User: A tryptophan on a helix of an OsmC family protein marks a site that also takes in neighboring helical surface and a strand. How does this 92-residue minibinder sit against it?

Target: MPPSVGGTGSSPSPGWLFRAALASCDATLIAMRAAVQGIQLSRLEVAVDSESDDRGILGLDDGVPAGPLRIRVRVRLASSDATESELRKIVDWGDRHCPVSDAARRSIETTVDVETGSG

Starting binder: DEEEEEEEAPDRHRERGRATVFMFFDPKGGVFEVILQASDTAEDPEDEEEEEEEEEENPNVFKFTFKPDGEGGSAETFAAIFEAIFAALAAV

Structure prediction before any mutation:
Amino acid sequence: MPPSVGGTGSSPSPGWLFRAALASCDATLIAMRAAVQGIQLSRLEVAVDSESDDRGILGLDDGVPAGPLRIRVRVRLASSDATESELRKIVDWGDRHCPVSDAARRSIETTVDVETGSG
Amino acid sequence: DEEEEEEEAPDRHRERGRATVFMFFDPKGGVFEVILQASDTAEDPEDEEEEEEEEEENPNVFKFTFKPDGEGGSAETFAAIFEAIFAALAAV
């Protein structure tokens, strides 16, 4: 978006972007796996819900994490030529091979390198 | 039997959000439309949602249309769809 419209009340938050990335990544990987397996989908829906407590981000309560307290992924899909078992397998495969989903589930070594300036 | 303790107070900082991606497929298995619908709906993430009073009443909805070049289902096709979605998200 051009800066001229910069963040309105509907500007995405980091949580918004995270949920959108996870849903998009899971949906794409599931659809790709279905195609590789020759499974014809007619529709695919991936919904990602998360719940957070903004006291963590704001530092108002040290017992509250800054990130989501929970995340839920719900997948709905339809196929006229695949069994439920086959559909569940492509969903499981896609979720396990989605980089966003994988990163959300593992503790990942992370370093923060800081460079400062005086202006 | 419990005392109604005016609850909900601890939960007024609770924030919930949902992102949903819909994909629609043509008869050849090609993806021709993707819709991303996402919102930071919360029980009370501050005043933003209450002032929203329907500033637009819309969750953020993004629609991506793909022209089937006579094909679908290949890994390269899905990689292109993936890249298009994330490029659009990066521009938000």

Model: All structures and binding outcomes here come from computed models of the complex, not from measurements. The binder's first strand pairs, backbone to backbone, with the target strand running from Leu44 to Ser52. Its second and third strands meet the tryptophan, target Trp16, while its helix lays Phe78, Phe82 and Phe86 along the target's helical surface. Each step is compared with the parent sequence, the best design up to that point.

User: What does F22K do in the first strand?

Model: Predicted binding is unchanged, so the substitution is not kept. Lysine rests against target Glu45 as phenylalanine does, and no salt bridge appears despite the opposite charges.

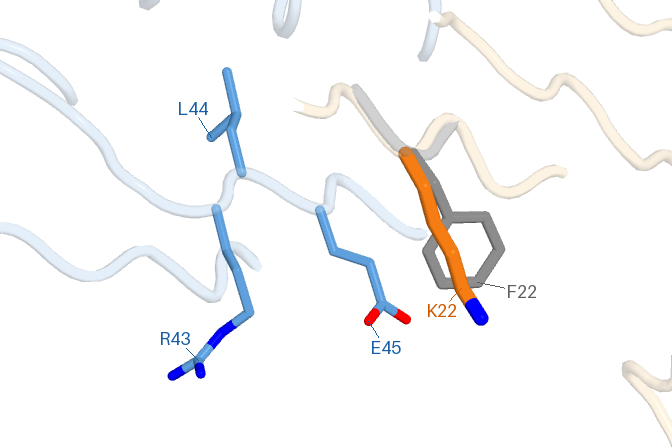
F22K beside target Arg43, Leu44 and Glu45, with the old side chain gray, the new one orange and target residues blue. In every panel, a dashed line is a polar contact in that particular model; the text goes by what most predictions agree on, which may be fewer bonds.

User: And M23Y+G29N, in that strand and the following loop?

Model: The modelled interaction gets weaker. Binder Tyr23 keeps methionine's contacts with target Leu44 but trades Ala27 and Thr28 for Ala31, while binder Phe25 loses target Ala31 and Leu44. Binder Asn29 makes no lasting contact. Disturbed packing may be the cost, but neither substitution can be blamed alone.

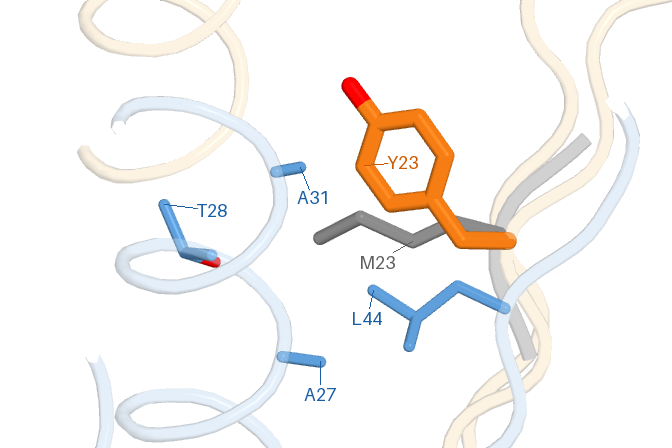
M23Y with target Ala27, Thr28, Ala31 and Leu44.

User: How does R18Y+L36I fare?

Model: Predicted affinity is lower. Binder Tyr18 still touches target Asp49 but cannot form arginine's salt bridge. In the second strand, Ile36 loses leucine's contact with target Ala20, perhaps because it branches closer to the backbone. Either loss could matter.

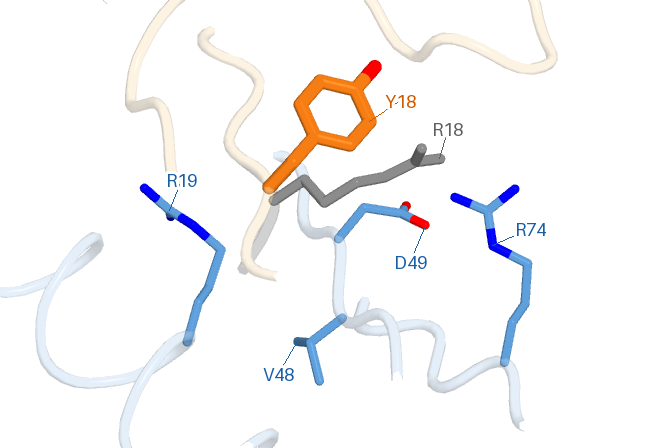
R18Y with target Arg19, Val48, Asp49 and Arg74.

User: What about R14T, where the first strand begins?

Model: Predicted binding stays about level. Threonine still lies against target Glu51 without arginine's salt bridge. That charge pair seems dispensable, possibly because binder Arg16 also pairs with Glu51.

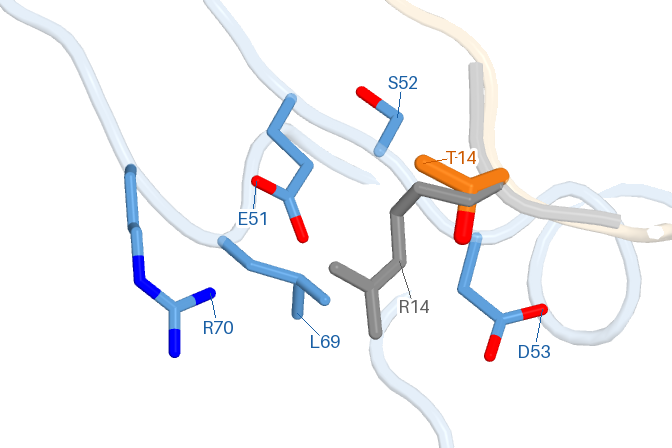
R14T with target Glu51, Ser52, Asp53, Leu69 and Arg70.

User: And H13N, in the adjoining loop?

Model: The modelled interaction is much the same. Asparagine preserves both the contact with target Arg55 and the hydrogen bond to Asp54, which joins the two backbones and needs no histidine ring.

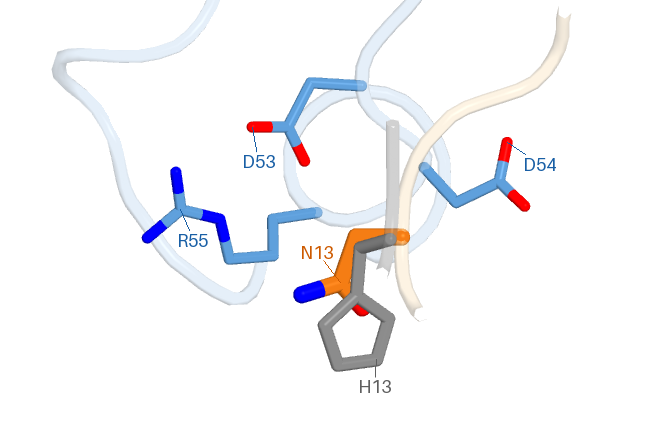
H13N with target Asp53, Asp54 and Arg55.

User: What comes of G29T+N60E?

Model: Predicted affinity is essentially unchanged. In the binder's third strand, Glu60 loses asparagine's contact with target Trp16, but its neighbor Val61 gains one, which may compensate. Binder Thr29 finds no stable partner on the target.

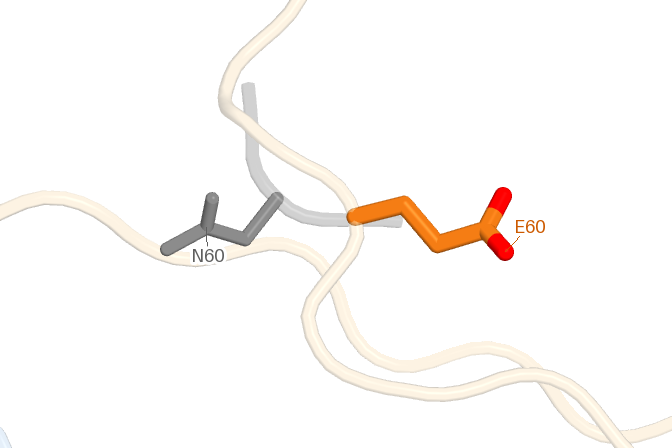
N60E, with the old binder laid onto the new pose and no target residue near enough to draw.

User: What does F24M do, back in the first strand?

Model: It leaves predicted binding about where it is. The ring's contact with target Arg43 disappears, and methionine only grazes target Ser42, suggesting that an aromatic side chain is optional here. The starting design remains the parent sequence.

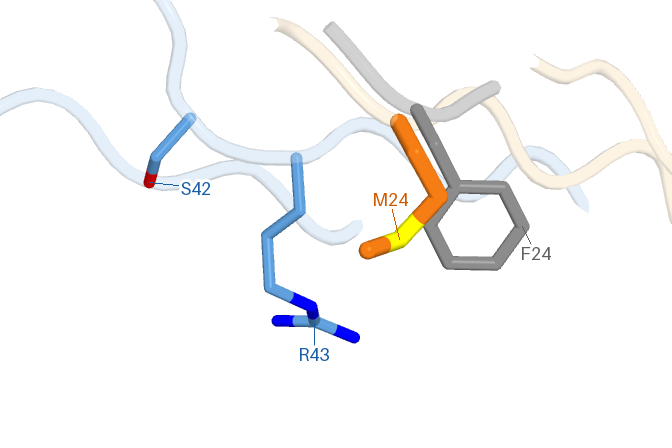
F24M with target Ser42 and Arg43.

User: How about N60R?

Model: Predicted binding is improved, and this becomes the parent sequence. Where asparagine touches only target Trp16, arginine also lies against Pro12 and hydrogen-bonds to the Ser10 backbone. Its length and hydrogen-bond-donating tip probably let it engage this target loop in a way that neither asparagine nor glutamate does.

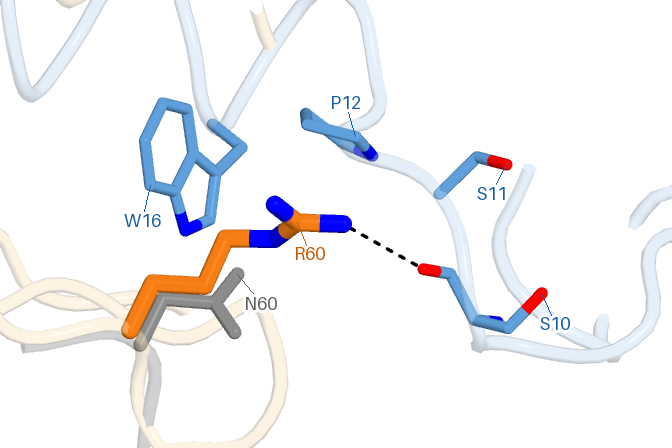
N60R with target Ser10, Ser11, Pro12 and Trp16.

User: What happens with L36N in the second strand?

Model: Predicted binding is far weaker. Leucine sits against target Ala20, whereas asparagine only brushes Ala20 and Trp16. Binder Ala38 and Asp40 also lose their hydrogen bonds to target Trp16 and Ser13, respectively. A polar amide likely suits this nonpolar patch poorly, and isoleucine's earlier loss of contact suggests that shape counts too.

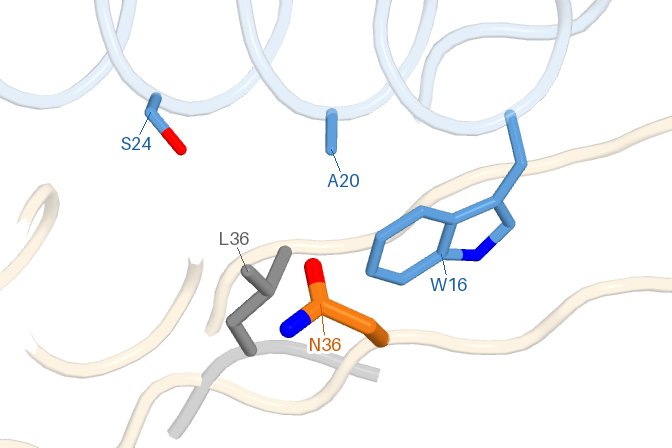
L36N with target Trp16, Ala20 and Ser24.

User: And F25S, at the far end of the first strand?

Model: This is predicted to impair binding. Phenylalanine spans target Ala31 and the stretch from Leu41 to Leu44. Serine gives up that packing, and a new backbone hydrogen bond with target Ser42 apparently cannot replace the broad surface of a ring.

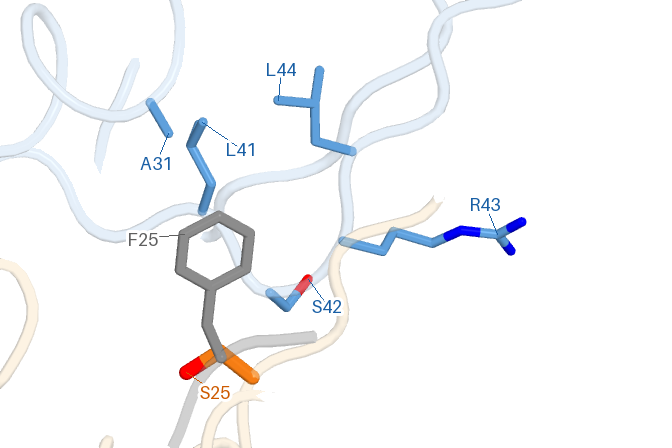
F25S with target Ala31, Leu41, Ser42, Arg43 and Leu44.

User: What about R18S+A19G, in the middle of that strand?

Model: Predicted affinity is much lower. Binder Ser18 loses the salt bridge to target Asp49, although it gains a backbone hydrogen bond to target Arg19. Binder Gly19 still pairs with target Val48 but lacks the methyl group that fits against target Arg19 and Ala20. Glycine may also loosen the strand, though this step cannot divide the cost between the substitutions.

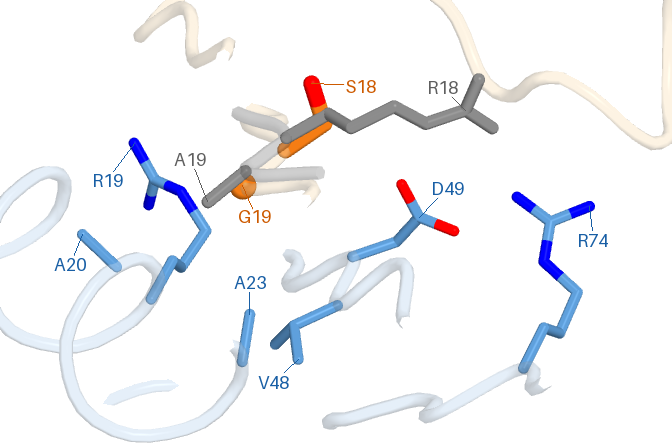
R18S+A19G with target Arg19, Ala20, Ala23, Val48, Asp49 and Arg74.

User: How does E15Q+F86M compare?

Model: The modelled interaction holds about steady, and the pair is not adopted. Binder Gln15 keeps the backbone bond to target Ser52 and removes a negative charge near target Asp54. On the binder's helix, Met86 only skims target Ala21 and Ser24, where phenylalanine covers both and Cys25. The effects may be small, or may cancel.

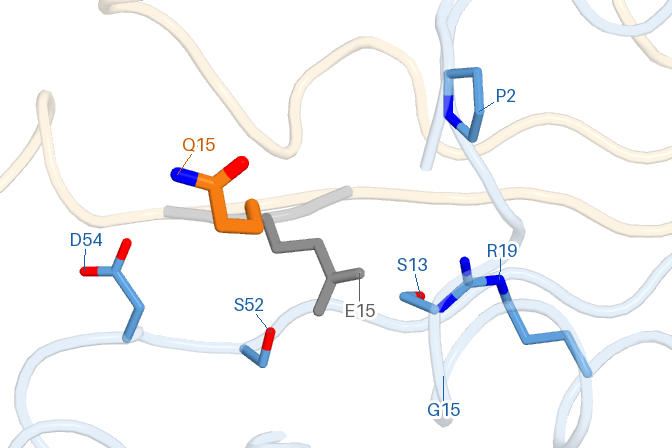
E15Q with target Pro2, Ser13, Gly15, Arg19, Ser52 and Asp54.

User: What does A19K do?

Model: Predicted binding is sharply reduced. The binder adopts a different pose, with Lys19 against target Trp16 and Arg19 and its backbone bonded to target Ser50 instead of Val48. A long, charged side chain probably cannot fit where alanine sits.

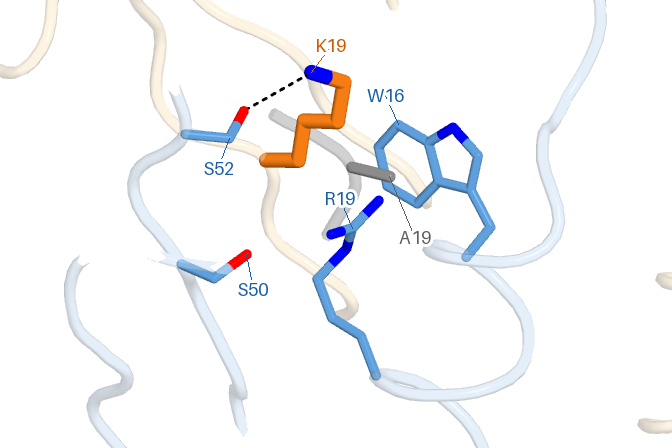
A19K with target Trp16, Arg19, Ser50 and Ser52, the old binder laid onto the new pose.

User: And F22T+M23Y?

Model: The modelled interaction gets stronger, so both join N60R in the parent sequence. Binder Tyr23 retains methionine's contacts with target Ala27, Thr28 and Leu44, takes over target Ala31 from binder Phe25, and hydrogen-bonds to target Thr28. Binder Thr22 has only light contact with target Leu44 and Glu45.

The same tyrosine misses target Ala27 and Thr28 in M23Y+G29N, so its fit seems to depend on the surrounding sequence. Threonine favors strands and might help seat it, but neither substitution is tested alone.

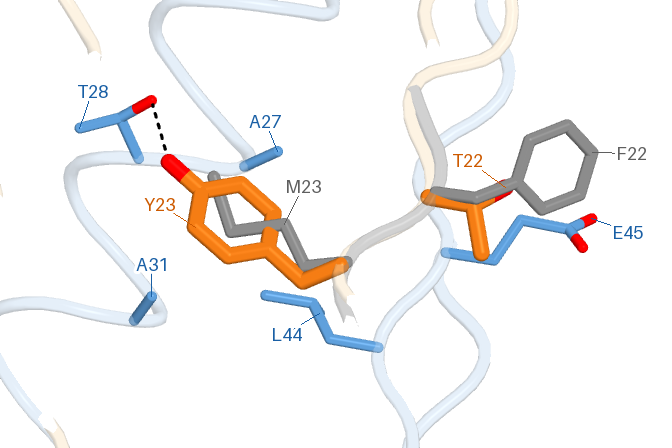
F22T+M23Y with target Ala27, Thr28, Ala31, Leu44 and Glu45.

User: What follows from R14T+F78R?

Model: Predicted binding is much weaker. On the binder's helix, Phe78 covers target Thr28, Ala31, Met32 and Ala35, while arginine reaches only Met32. Binder Thr14 rests against target Glu51, and salt bridges to target Arg19 and Arg72 vanish elsewhere. Since R14T alone is neutral in the starting design, the likelier cause is the charge that F78R brings to a largely nonpolar patch.

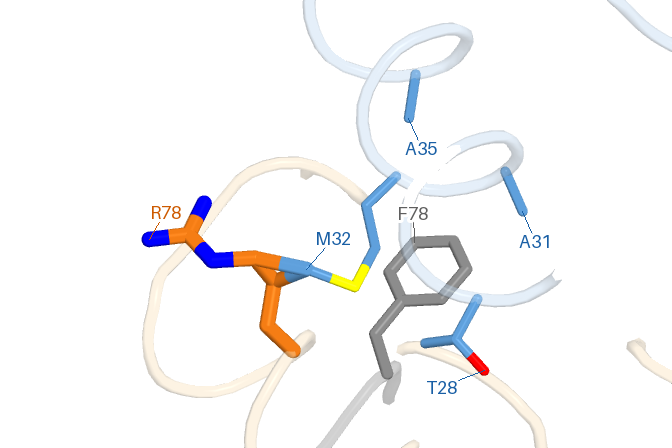
F78R with target Thr28, Ala31, Met32 and Ala35.

User: How about T20I in the first strand?

Model: There is no clear change in predicted affinity, so threonine stays. Both side chains lie against target Glu45 and Ala47, and both branch next to the backbone, which may matter more here than polarity.

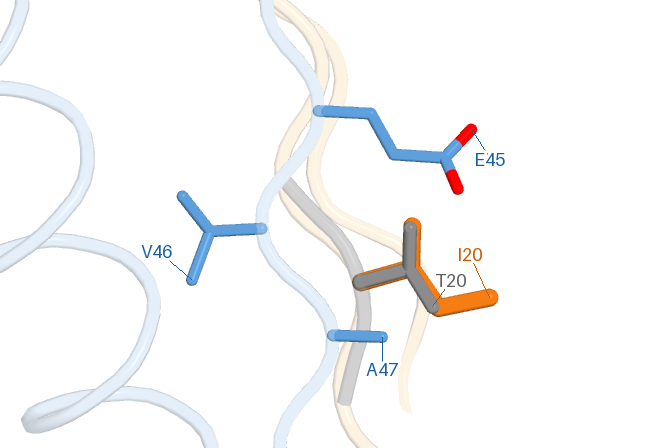
T20I with target Glu45, Val46 and Ala47.

User: What does A19F+I81T do?

Model: The pair is predicted to impair binding. Binder Phe19 adds a contact with target Trp16, and Thr81 on the binder's helix meets target Ser24, but the pose shifts. Binder Tyr23 loses its packing against target Thr28, binder Leu36 leaves target Ala20, and the salt bridge from binder Asp40 to target Arg19 breaks.

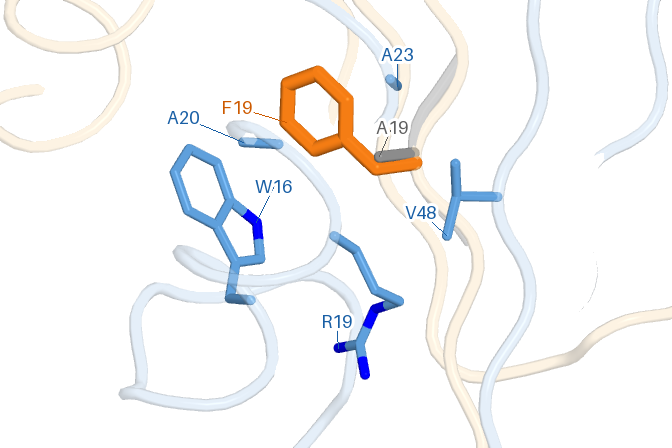
A19F with target Trp16, Arg19, Ala20, Ala23 and Val48.

User: And A19F by itself?

Model: Predicted affinity is again lower than for the parent sequence. The pose shifts and the same three interactions disappear, so those losses do not require I81T. The bulky ring probably displaces the binder, costing more than its contact with target Trp16 returns.

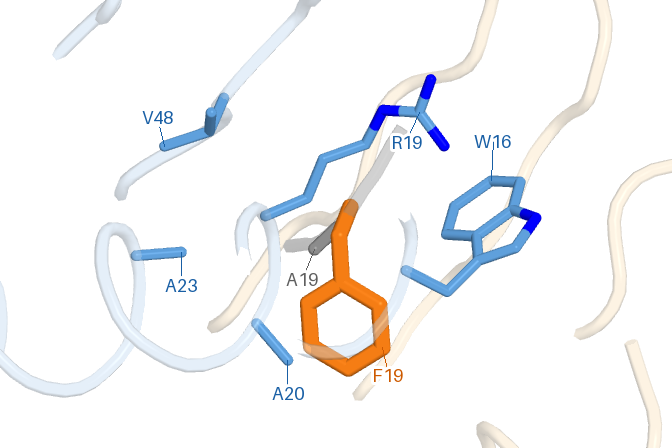
A19F alone with target Trp16, Arg19, Ala20, Ala23 and Val48.

User: Which design comes out best overall?

Model: The one carrying F22T+M23Y+N60R. Its predicted binding is stronger than the starting design's, and its interface is modelled with confidence.

Final binder: DEEEEEEEAPDRHRERGRATVTYFFDPKGGVFEVILQASDTAEDPEDEEEEEEEEEENPRVFKFTFKPDGEGGSAETFAAIFEAIFAALAAV

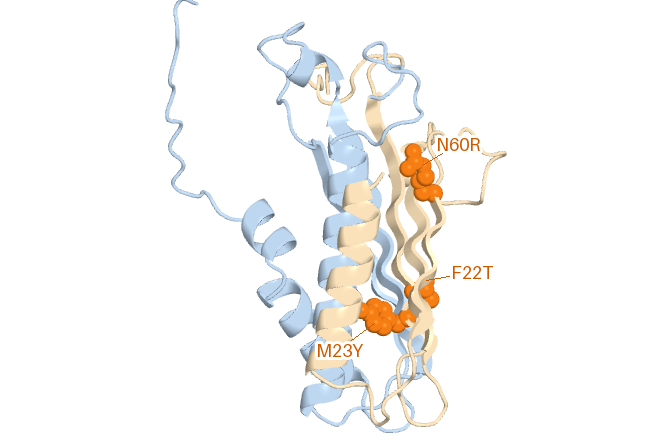
The whole final complex, with the target pale blue, the binder pale orange and side chains that differ from the start as orange spheres.

User: What does this target want from a binder, then?

Model: The predictions favor a strand that pairs with the target's backbone from Leu44 to Ser52 and presents closely fitting side chains to the adjacent helix. Binder position 19 appears to need alanine's small size, since every variant with glycine, lysine or phenylalanine there fares worse. Further along, binder Val21 meets target Ala23, Ser24 and Ala27, binder Tyr23 works in company with Thr22, and position 25 favors a large nonpolar ring over serine.

Around that strand, the models favor binder Leu36 against target Ala20, binder Phe78 on the patch around target Met32, and binder Arg60 reaching past target Trp16 to the Ser10 backbone. Binder positions 13, 14, 20, 22 and 24 each tolerate the single substitution tried there.

The predictions argue against bulk at binder position 19 and against polar or charged replacements at 25, 36 and probably 78. A new contact seems to be worth having only when the surrounding packing largely survives it.